A phenylalanine on a β-strand, flanked by aliphatic and charged side chains from nearby helices, is the landmark of this binding site. It belongs to the target, a DUF4157 domain-containing protein from Cyanobacteriota, and the sequence shown may be just one domain of that protein. The binder is a nanobody (VHH) of 124 residues. All structures here are models, and every binding outcome is a prediction drawn from them, not a measurement.

Target: MPLVRSLRQAGYTVLFAKPPVQGAYGATNARKKMVWLAPITVELGIARQALIHEAVHAAQGCPKGKLTTIGWSYGLLPVVEREMKGVLYRNYPHAKHDVEREAFMMQGHPKAFELIAAALKQRCR

Starting nanobody: QVQLQESGGGLVQAGESLRLSCAASGGTSSLLLMGWFRQAPGKEREFVASILWSDGSTYAMDFVKGRFTISRDNSKNTLYLQMNSLKPEDTAVYYCAAMTEEDFEELNLRYRYWGQGTQVTVSS

Predicted starting complex, target first:
Amino acid sequence: MPLVRSLRQAGYTVLFAKPPVQGAYGATNARKKMVWLAPITVELGIARQALIHEAVHAAQGCPKGKLTTIGWSYGLLPVVEREMKGVLYRNYPHAKHDVEREAFMMQGHPKAFELIAAALKQRCR
Amino acid sequence: QVQLQESGGGLVQAGESLRLSCAASGGTSSLLLMGWFRQAPGKEREFVASILWSDGSTYAMDFVKGRFTISRDNSKNTLYLQMNSLKPEDTAVYYCAAMTEEDFEELNLRYRYWGQGTQVTVSS
């Protein structure tokens, strides 16, 4: 099942449009059940990764709109995990690290669509 | 099936202007994103500018900022690229491209439909 359809089945409006945050490649408002994917991501070749990132946040925000971790424990190679921690440290306040870590982790996960779809179905009832 | 036809290319002197057009037909009610790409000899195709069909919002690469303007005529399903202050490095085949709502829904997150291209040659 395509991820856009999984998001819509979970109650999300999925917009191919500039996000409300200036310069962002995507955004999720879990309270309003809205996901944005910026059109420029297609030209940059990162649209799939950006959509995966926001879809994780969509699942994390179910059922009540506050982002909570899904709890995935998929292991990454140590060098990949170290690179990801560096991105989190430079770009996110500490309180957001766990939810952002899950989103970044799924961008490279071979079963990302399946795992996110399952999380949406389970959490967004 | 969306079909795209470019026109307006040609040979011009540096500093002059050209206006490219791209007429879209077939399946045009589902257009989501249209854009211009270019390919110089021996180089990979590169993105120039795009417009979101629903609201007319645009993106353009920095190398053309202030010189090229992407626009549309929604009533005629036509995309335009106004190219001002042309430089020899702008010499390329220019392509119109499109992505549809169906492409987005099926996660074909790329420009699926392409025109034949129109040559722009800028001499010194």
């Amino acid at each position: 099942m395509p991820l856009v359809r999984s998001l819509r089945q979970a109650g999300y409006t999925v917009l191919f449009a500039k996000p409300p945050v200036q310069g962002a490649y995507g955004a999720t408002n879990a309270r309003k059940k809205m996901v944005w994917l910026a059109p420029i991501t297609v030209e940059l070749g990162i649209a799939r990764q950006a959509l995966i990132h926001e879809a994780v946040h969509a699942a994390q925000g179910c059922p009540k709109g506050k982002l909570t971790t899904i709890g995935w424990s998929y292991g990454l190679l140590p060098v990949v995990e170290r690179e990801m921690k560096g991105v989190l440290y430079r770009n996110y306040p500490h309180a957001k690290h766990d939810v952002e870590r899950e989103a970044f982790m799924m961008q490279g996960h071979p079963k990302a669509f399946e795992l996110i779809a399952a999380a949406l179905k389970q959490r967004c009832r | 099936q969306v079909q795209l036809q470019e026109s307006g290319g040609g040979l011009v002197q540096a500093g002059e202007s050209l206006r490219l057009s791209c007429a879209a037909s077939g399946g045009t009610s589902s257009l989501l994103l249209m854009g211009w790409f270019r390919q110089a000899p021996g180089k990979e195709r590169e993105f120039v500018a795009s417009i979101l069909w629903s609201d007319g919002s645009t993106y353009a690469m920095d190398f053309v900022k202030g010189r090229f303007t992407i626009s549309r005529d929604n009533s005629k399903n036509t995309l335009y690229l106004q190219m001002n202050s042309l430089k020899p490095e702008d010499t390329a085949v220019y392509y119109c491209a499109a992505m549809t709502e169906e492409d987005f829904e099926e996660l074909n997150l790329r420009y699926r439909y392409w025109g034949q291209g129109t040559q722009v040659t800028v001499s010194s």

Numbering runs sequentially along each chain, with no antibody scheme applied. In the starting model, the binder's Leu32 and Leu33 (CDR1), Leu52 (CDR2), and Met99 and Phe104 (CDR3) surround that phenylalanine, the target's Phe16. The binder's Phe47, Ser50 and Tyr111 meet the target's Glu43, and its Glu105 forms a salt bridge with the target's Arg8. Every substitution below is in the binder, and each variant is compared with the parent, the best design up to that point.

What does Leu109Phe do in CDR3?

Result: The calculation strongly disfavors it, and the parent is kept. Leu109 rests against Ala47 on a target helix, whereas the phenylalanine variant cannot be placed reliably on the target. An alanine lets a neighboring side chain come close to the helix backbone, so a rigid ring may be too large for the space that leucine fills.

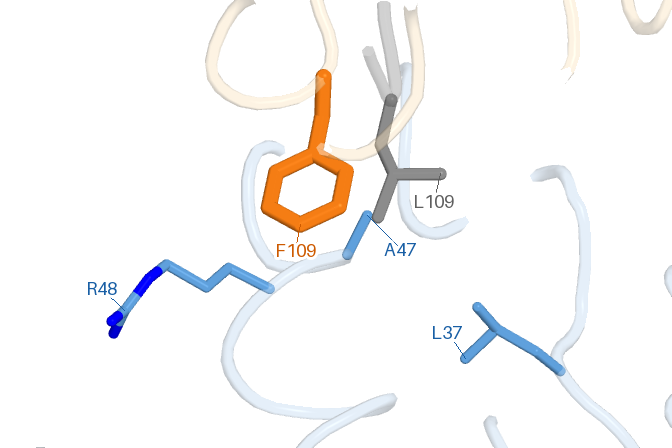
Leu109Phe is shown near the target's Leu37, Ala47 and Arg48, with the old side chain in gray, the new one in orange and target residues in blue. The close-ups each come from a single predicted structure, whose polar contacts are dashed; only those that persist from model to model count as bonds in the text.

How does Leu107Tyr, also in CDR3, fare?

Result: This variant is heavily disfavored and is set aside. Leu107 lies against the target's Pro2, Leu3 and Phe113. With tyrosine, no dependable complex emerges. These nonpolar neighbors might seem to suit a ring, but its extra length and hydroxyl are probably hard to accommodate.

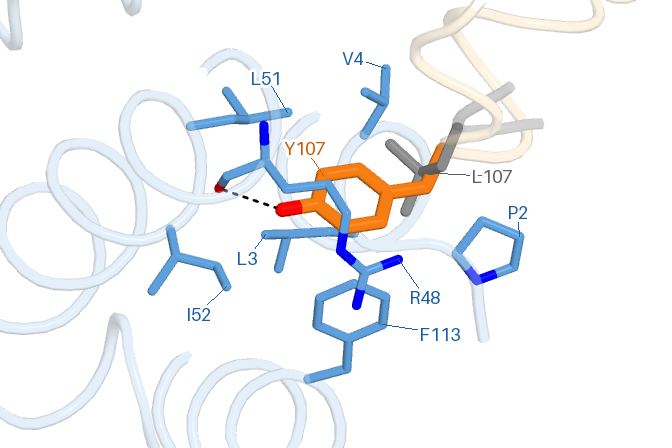
Leu107Tyr is shown with target residues including Pro2, Leu3, Arg48 and Phe113.

What follows from Met99Phe, near the start of CDR3?

Result: The calculation is essentially indifferent, so the parent stays. Phenylalanine touches the target's Phe16 and Val42, just as methionine does. Elsewhere, the binder's Phe104 picks up the target's Leu37, and the binder's Leu109 reaches the target's Arg48, with no net benefit. Position 99 appears to accept either large hydrophobic side chain.

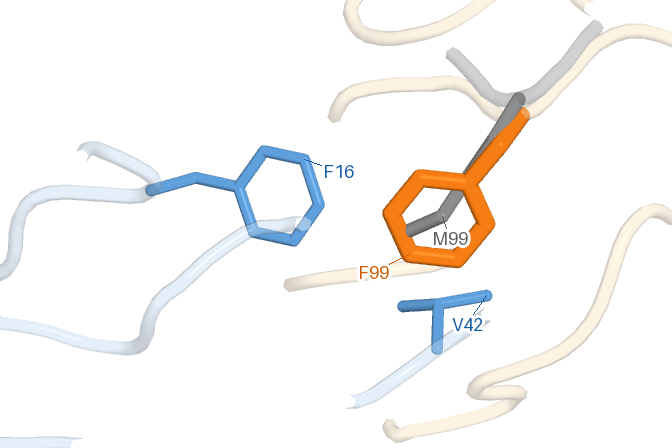
Met99Phe is shown beside the target's Phe16 and Val42.

What happens when Met34Val in CDR1 is paired with Asn108Lys in CDR3?

Result: The pair is favored by the calculation, and this variant becomes the parent. Neither position has a lasting contact with the target, before or after. Next to position 34, however, the binder's Leu33 now reaches the target's Val42. A small adjustment of the loops could be responsible, but the substitutions arrive together, so neither can be given the credit.

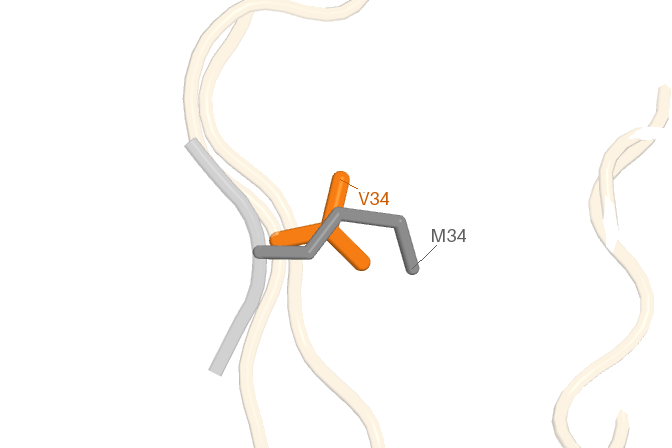
Met34Val is shown with no target residue near enough to draw.

How does the design respond to Arg112Ser, at the end of CDR3?

Result: It is disfavored, and Arg112 stays. Neither arginine nor serine engages the target consistently. The binder's Glu101 gains a salt bridge to the target's Arg8, while the binder's Leu33 loses its contact with the target's Val42. Arg112 may help shape the loop, though the contacts do not establish why the variant falls behind.

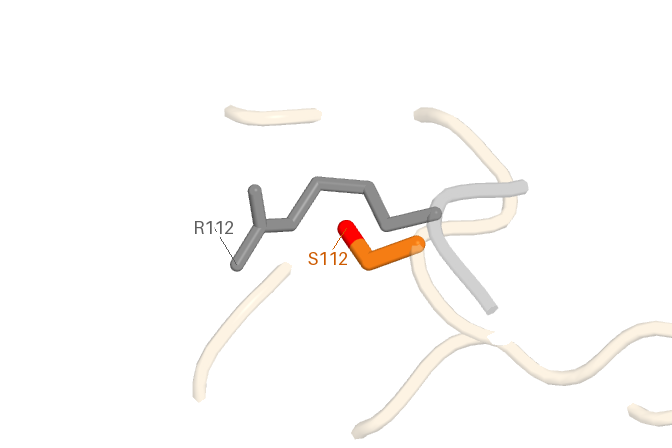
Arg112Ser is shown, and no target residue lies close enough to appear.

What is the effect of Leu32Ile in CDR1?

Result: The calculation comes down heavily against it, leaving the parent in place. Leu32 sits against the target's Phe16, and with isoleucine the model finds no convincing binding arrangement. The two residues have the same size and similar hydrophobicity, which points to shape. Isoleucine branches next to the backbone, and may either miss the ring or disturb the loop.

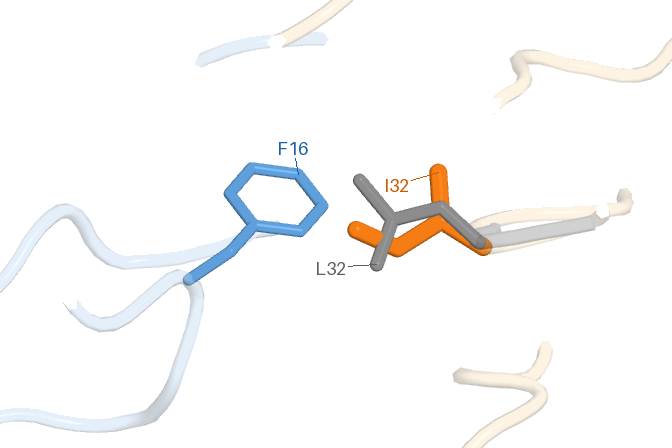
Leu32Ile is shown next to the target's Phe16.

What comes of combining Leu33Thr in CDR1 with Phe104Tyr in CDR3?

Result: The combination is strongly disfavored, and neither substitution is kept. In the parent, Leu33 contacts the target's Phe16 and Val42, while Phe104 covers the target's Val4, Val14 and Phe16. The variant's placement is uncertain. Each substitution brings a hydroxyl to a nonpolar surface, where burial without a hydrogen-bond partner is costly. Either or both could be at fault.

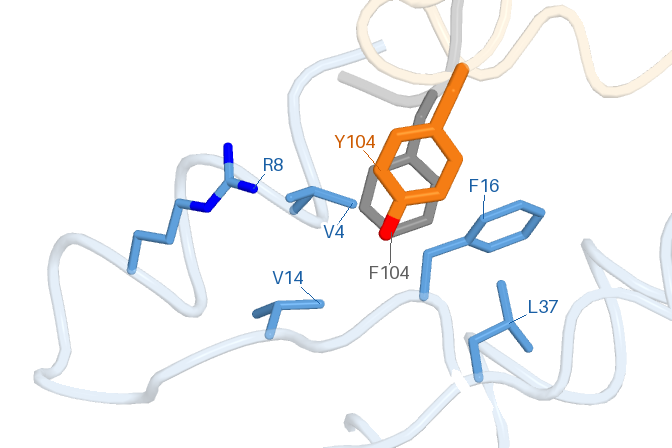
Phe104Tyr is shown among the target's Val4, Arg8, Val14, Phe16 and Leu37.

Where does Leu52Asp, in CDR2, leave the design?

Result: It is disfavored by a wide margin and is dropped. Leu52 leans on the target's Phe16, and no trustworthy complex is predicted with aspartate. A carboxylate pressed against an aromatic ring would give up water with little in return, a plausible cost on top of the lost hydrophobic contact.

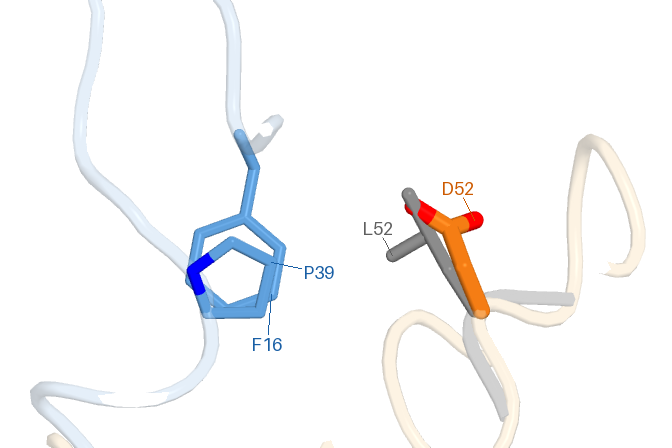
Leu52Asp is shown near the target's Phe16 and Pro39, with the variant laid onto the parent's pose.

And what about Leu52Val at the same position?

Result: Valine is also strongly disfavored, so Leu52 remains. The parent's contact with the target's Phe16 gives way to a model with no settled position for the binder. Since valine is nonpolar, charge cannot be the whole explanation at this position. Both replacements lack leucine's nonpolar reach, which is probably needed to meet the ring.

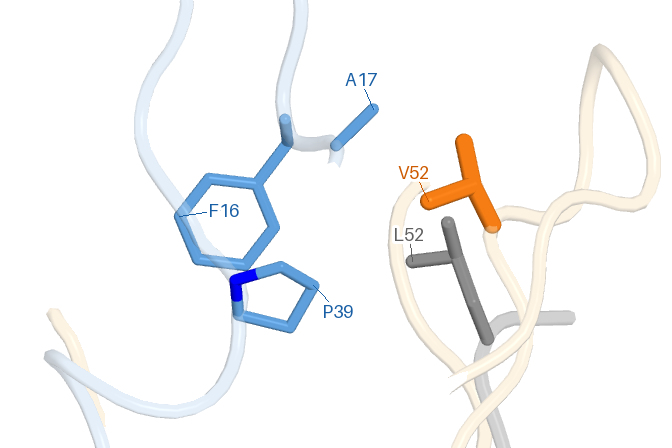
Leu52Val is shown with the target's Phe16, Ala17 and Pro39.

How is Leu32Val received in CDR1?

Result: The calculation disfavors it sharply, and the parent is unchanged. Where leucine meets the target's Phe16, valine leaves the complex poorly defined. Valine shares isoleucine's early branch and is smaller still, supporting the inference that this position depends on leucine's shape.

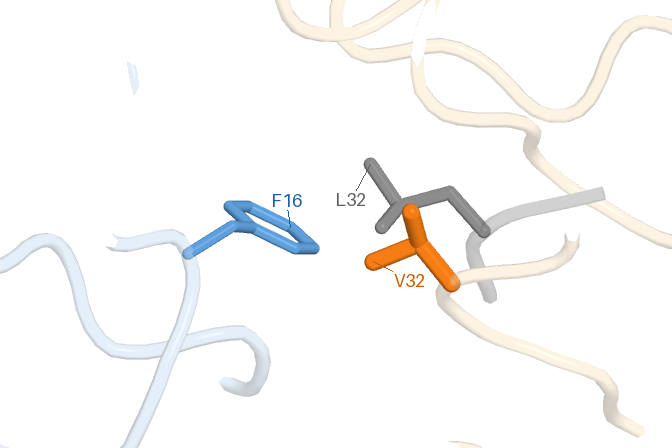
Leu32Val is shown beside the target's Phe16.

What do Leu33Ile in CDR1 and Leu107Tyr in CDR3 do together?

Result: They are heavily disfavored, and both are discarded. In this parent, Leu33 touches the target's Phe16 and Val42. Leu107 touches the target's Pro2, Leu3 and Phe113, and its backbone hydrogen-bonds to the target's Arg48. The variant has no reliable docked arrangement. Leu107Tyr alone had the same effect on the earlier parent, so little can be learned here about isoleucine at 33.

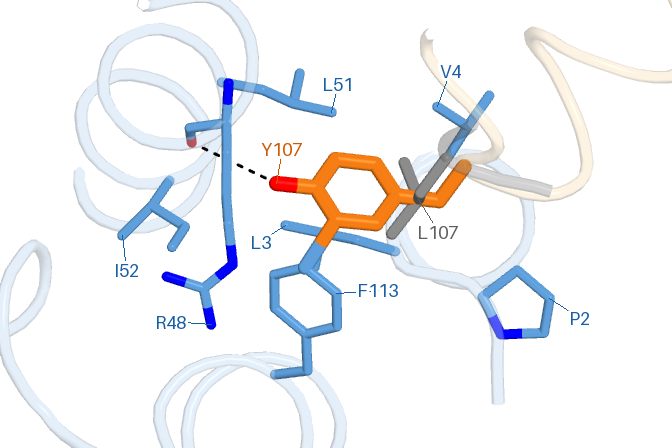
Leu107Tyr is shown amid target residues that include Pro2, Leu3, Arg48, Leu51 and Phe113.

What does the calculation make of Leu107Gly?

Result: It favors the substitution, and Gly107 passes into the new parent. Leucine's contacts with the target's Pro2, Leu3 and Phe113 and the backbone hydrogen bond to its Arg48 are replaced by a faint brush with Pro2. Lost contacts do not explain a gain. Glycine may relieve crowding or let CDR3 bend more comfortably, either of which would also fit the outcome with bulky tyrosine.

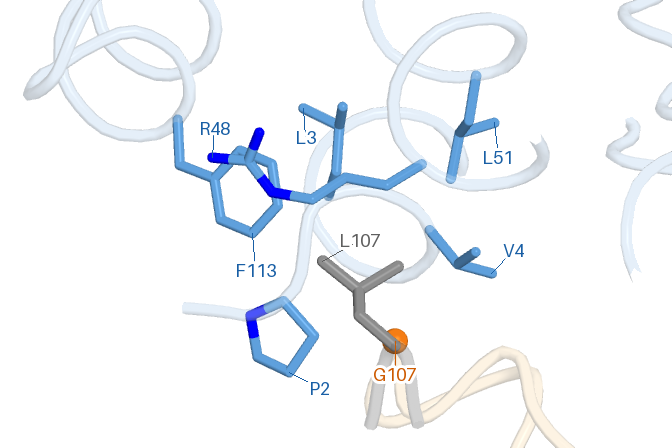
Leu107Gly is shown near target residues including Pro2, Leu3, Arg48 and Phe113.

How does Leu109Ser play out in CDR3?

Result: This variant is strongly disfavored, so Leu109 is retained. Leucine covers the target's Ala47, while the serine variant gives no credible complex. Serine is probably too small and polar to cover that surface. Taken with the phenylalanine outcome, this suggests a space suited to a medium-sized aliphatic side chain.

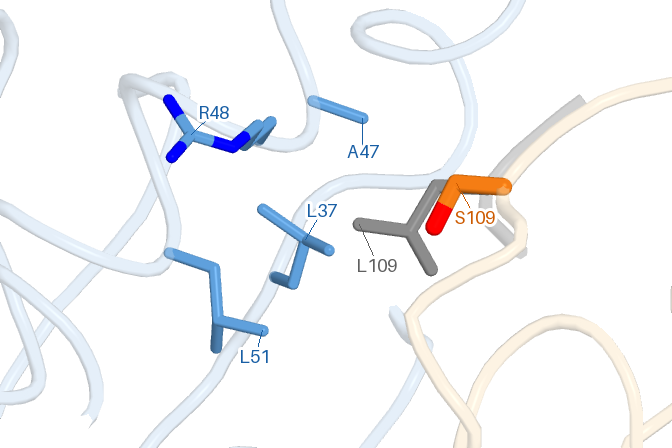
Leu109Ser is laid onto the parent's pose and shown with the target's Leu37, Ala47, Arg48 and Leu51.

What is the outcome of Leu33Tyr in CDR1?

Result: The calculation disfavors it by a large margin, and the parent stands. Leu33 bridges Phe16 on the target's strand and Val42 on its helix. With tyrosine, the binder's position becomes uncertain. A long, polar-tipped ring may not fit between them. The earlier threonine and isoleucine variants are consistent with a preference for leucine, but each carried a second substitution.

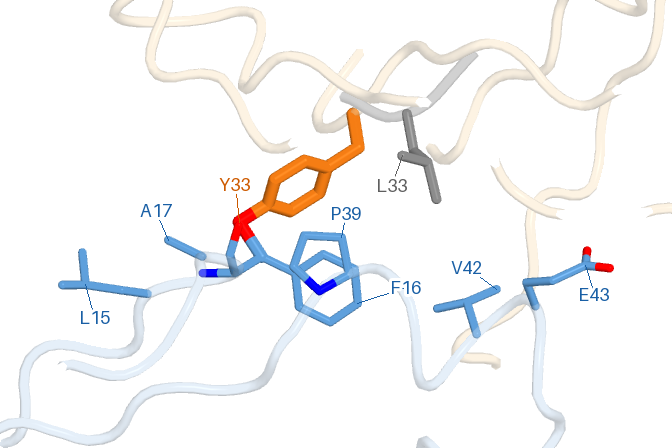
Leu33Tyr is shown with target residues including Phe16, Pro39, Val42 and Glu43.

What happens with Leu32Ser in CDR1 plus Gly107Asn in CDR3?

Result: The pair is heavily disfavored and is not carried forward. Ser32 only grazes the target's Phe16, which leucine had covered, while Asn107 lies against the target's Pro2 and Phe113, where glycine made almost no contact. The binder also loses the hydrogen bond from its Ser50 to the target's Glu43, and the contacts of its Leu52 and Met99 with the target's Pro39 and Val42, respectively. The other outcomes at position 32 make serine a likely cause, but asparagine's share is unknown.

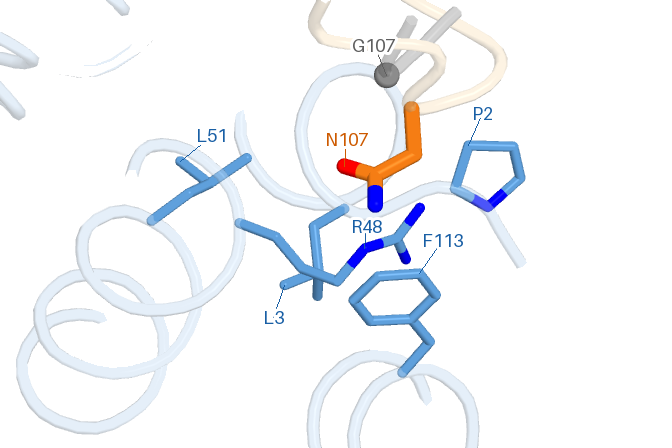
Gly107Asn is shown near the target's Pro2, Leu3, Arg48, Leu51 and Phe113.

What does Tyr59Arg bring to CDR2?

Result: The substitution is favored by the calculation, and this variant takes over as the parent. Tyr59 rests on the target's Pro39 and Ile40. Arginine gives up Pro39, keeps Ile40 and adds a salt bridge to the target's Glu43. The gain probably reflects arginine's dual character, with a hydrocarbon stem that can lie along the helix and a positive tip that pairs with the carboxylate.

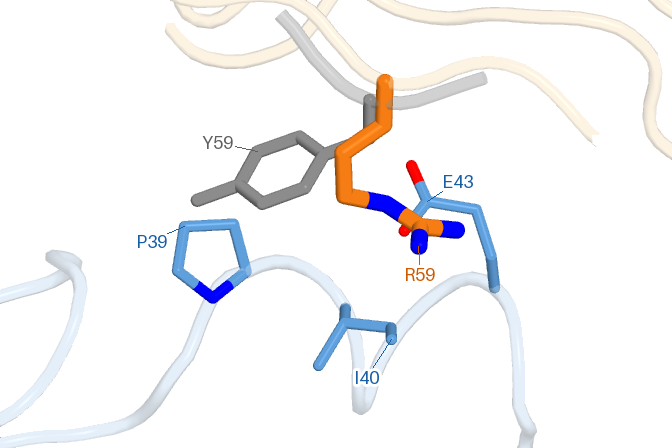
Tyr59Arg is shown with the target's Pro39, Ile40 and Glu43.

How do Leu52Asp in CDR2 and Phe104Ile in CDR3 fare as a pair?

Result: They are strongly disfavored, and the parent is kept. Its Leu52 contacts the target's Phe16 and Pro39, and its Phe104 spans the target's Val4, Val14 and Phe16. The variant cannot be positioned with confidence. Isoleucine would cover less surface than a phenyl ring, but Leu52Asp was already heavily disfavored alone, so the effect of Phe104Ile remains open.

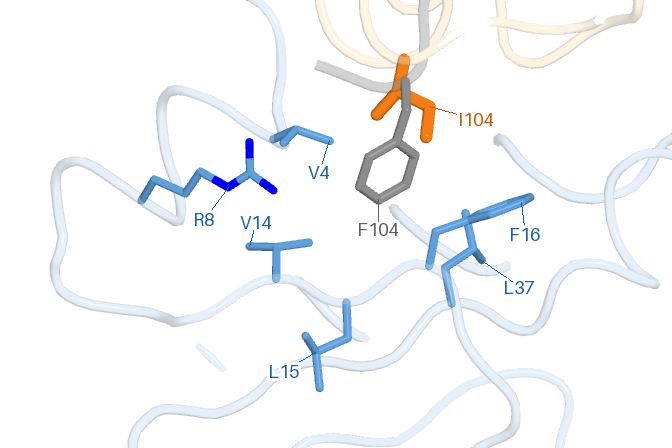
Phe104Ile is laid onto the parent's pose and shown with target residues including Val4, Val14, Phe16 and Leu37.

The best design overall carries Met34Val, Tyr59Arg, Leu107Gly and Asn108Lys. The calculation favors it far above the starting nanobody and models its interface with confidence.

Final nanobody: QVQLQESGGGLVQAGESLRLSCAASGGTSSLLLVGWFRQAPGKEREFVASILWSDGSTRAMDFVKGRFTISRDNSKNTLYLQMNSLKPEDTAVYYCAAMTEEDFEEGKLRYRYWGQGTQVTVSS

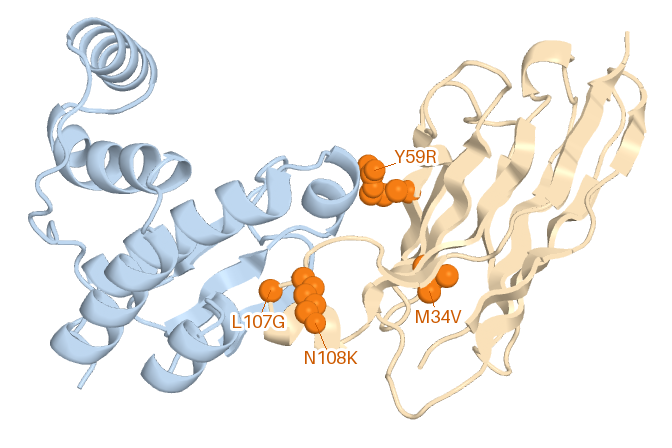
The whole final complex is shown with the target in pale blue, the binder in pale orange and the side chains that differ from the start as orange spheres.

For this target, the predictions favor a closely fitted hydrophobic collar around its Phe16. That means leucine at binder positions 32, 33 and 52, and methionine or phenylalanine at 99. The binder's Phe104 extends the patch over the target's Val4 and Val14, though it is never substituted alone. Leucine also suits position 109, which in the final model covers the target's Ala47 and Leu51.

The polar anchor is the target's Glu43, where the predictions favor a salt bridge from the binder's Arg59. The binder's Ser50 and Tyr111 hydrogen-bond to the same glutamate, and its framework Phe47 lies against it. The final model also pairs the binder's Glu106 with the target's Arg5. None of those four binder residues is tested by substitution.

Beyond these contacts, the predictions favor glycine at 107, arginine over serine at 112, and Val34 together with Lys108. They weigh against β-branched side chains at 32, shorter or acidic ones at 52, tyrosine at 33 or 107, and either phenylalanine or serine at 109.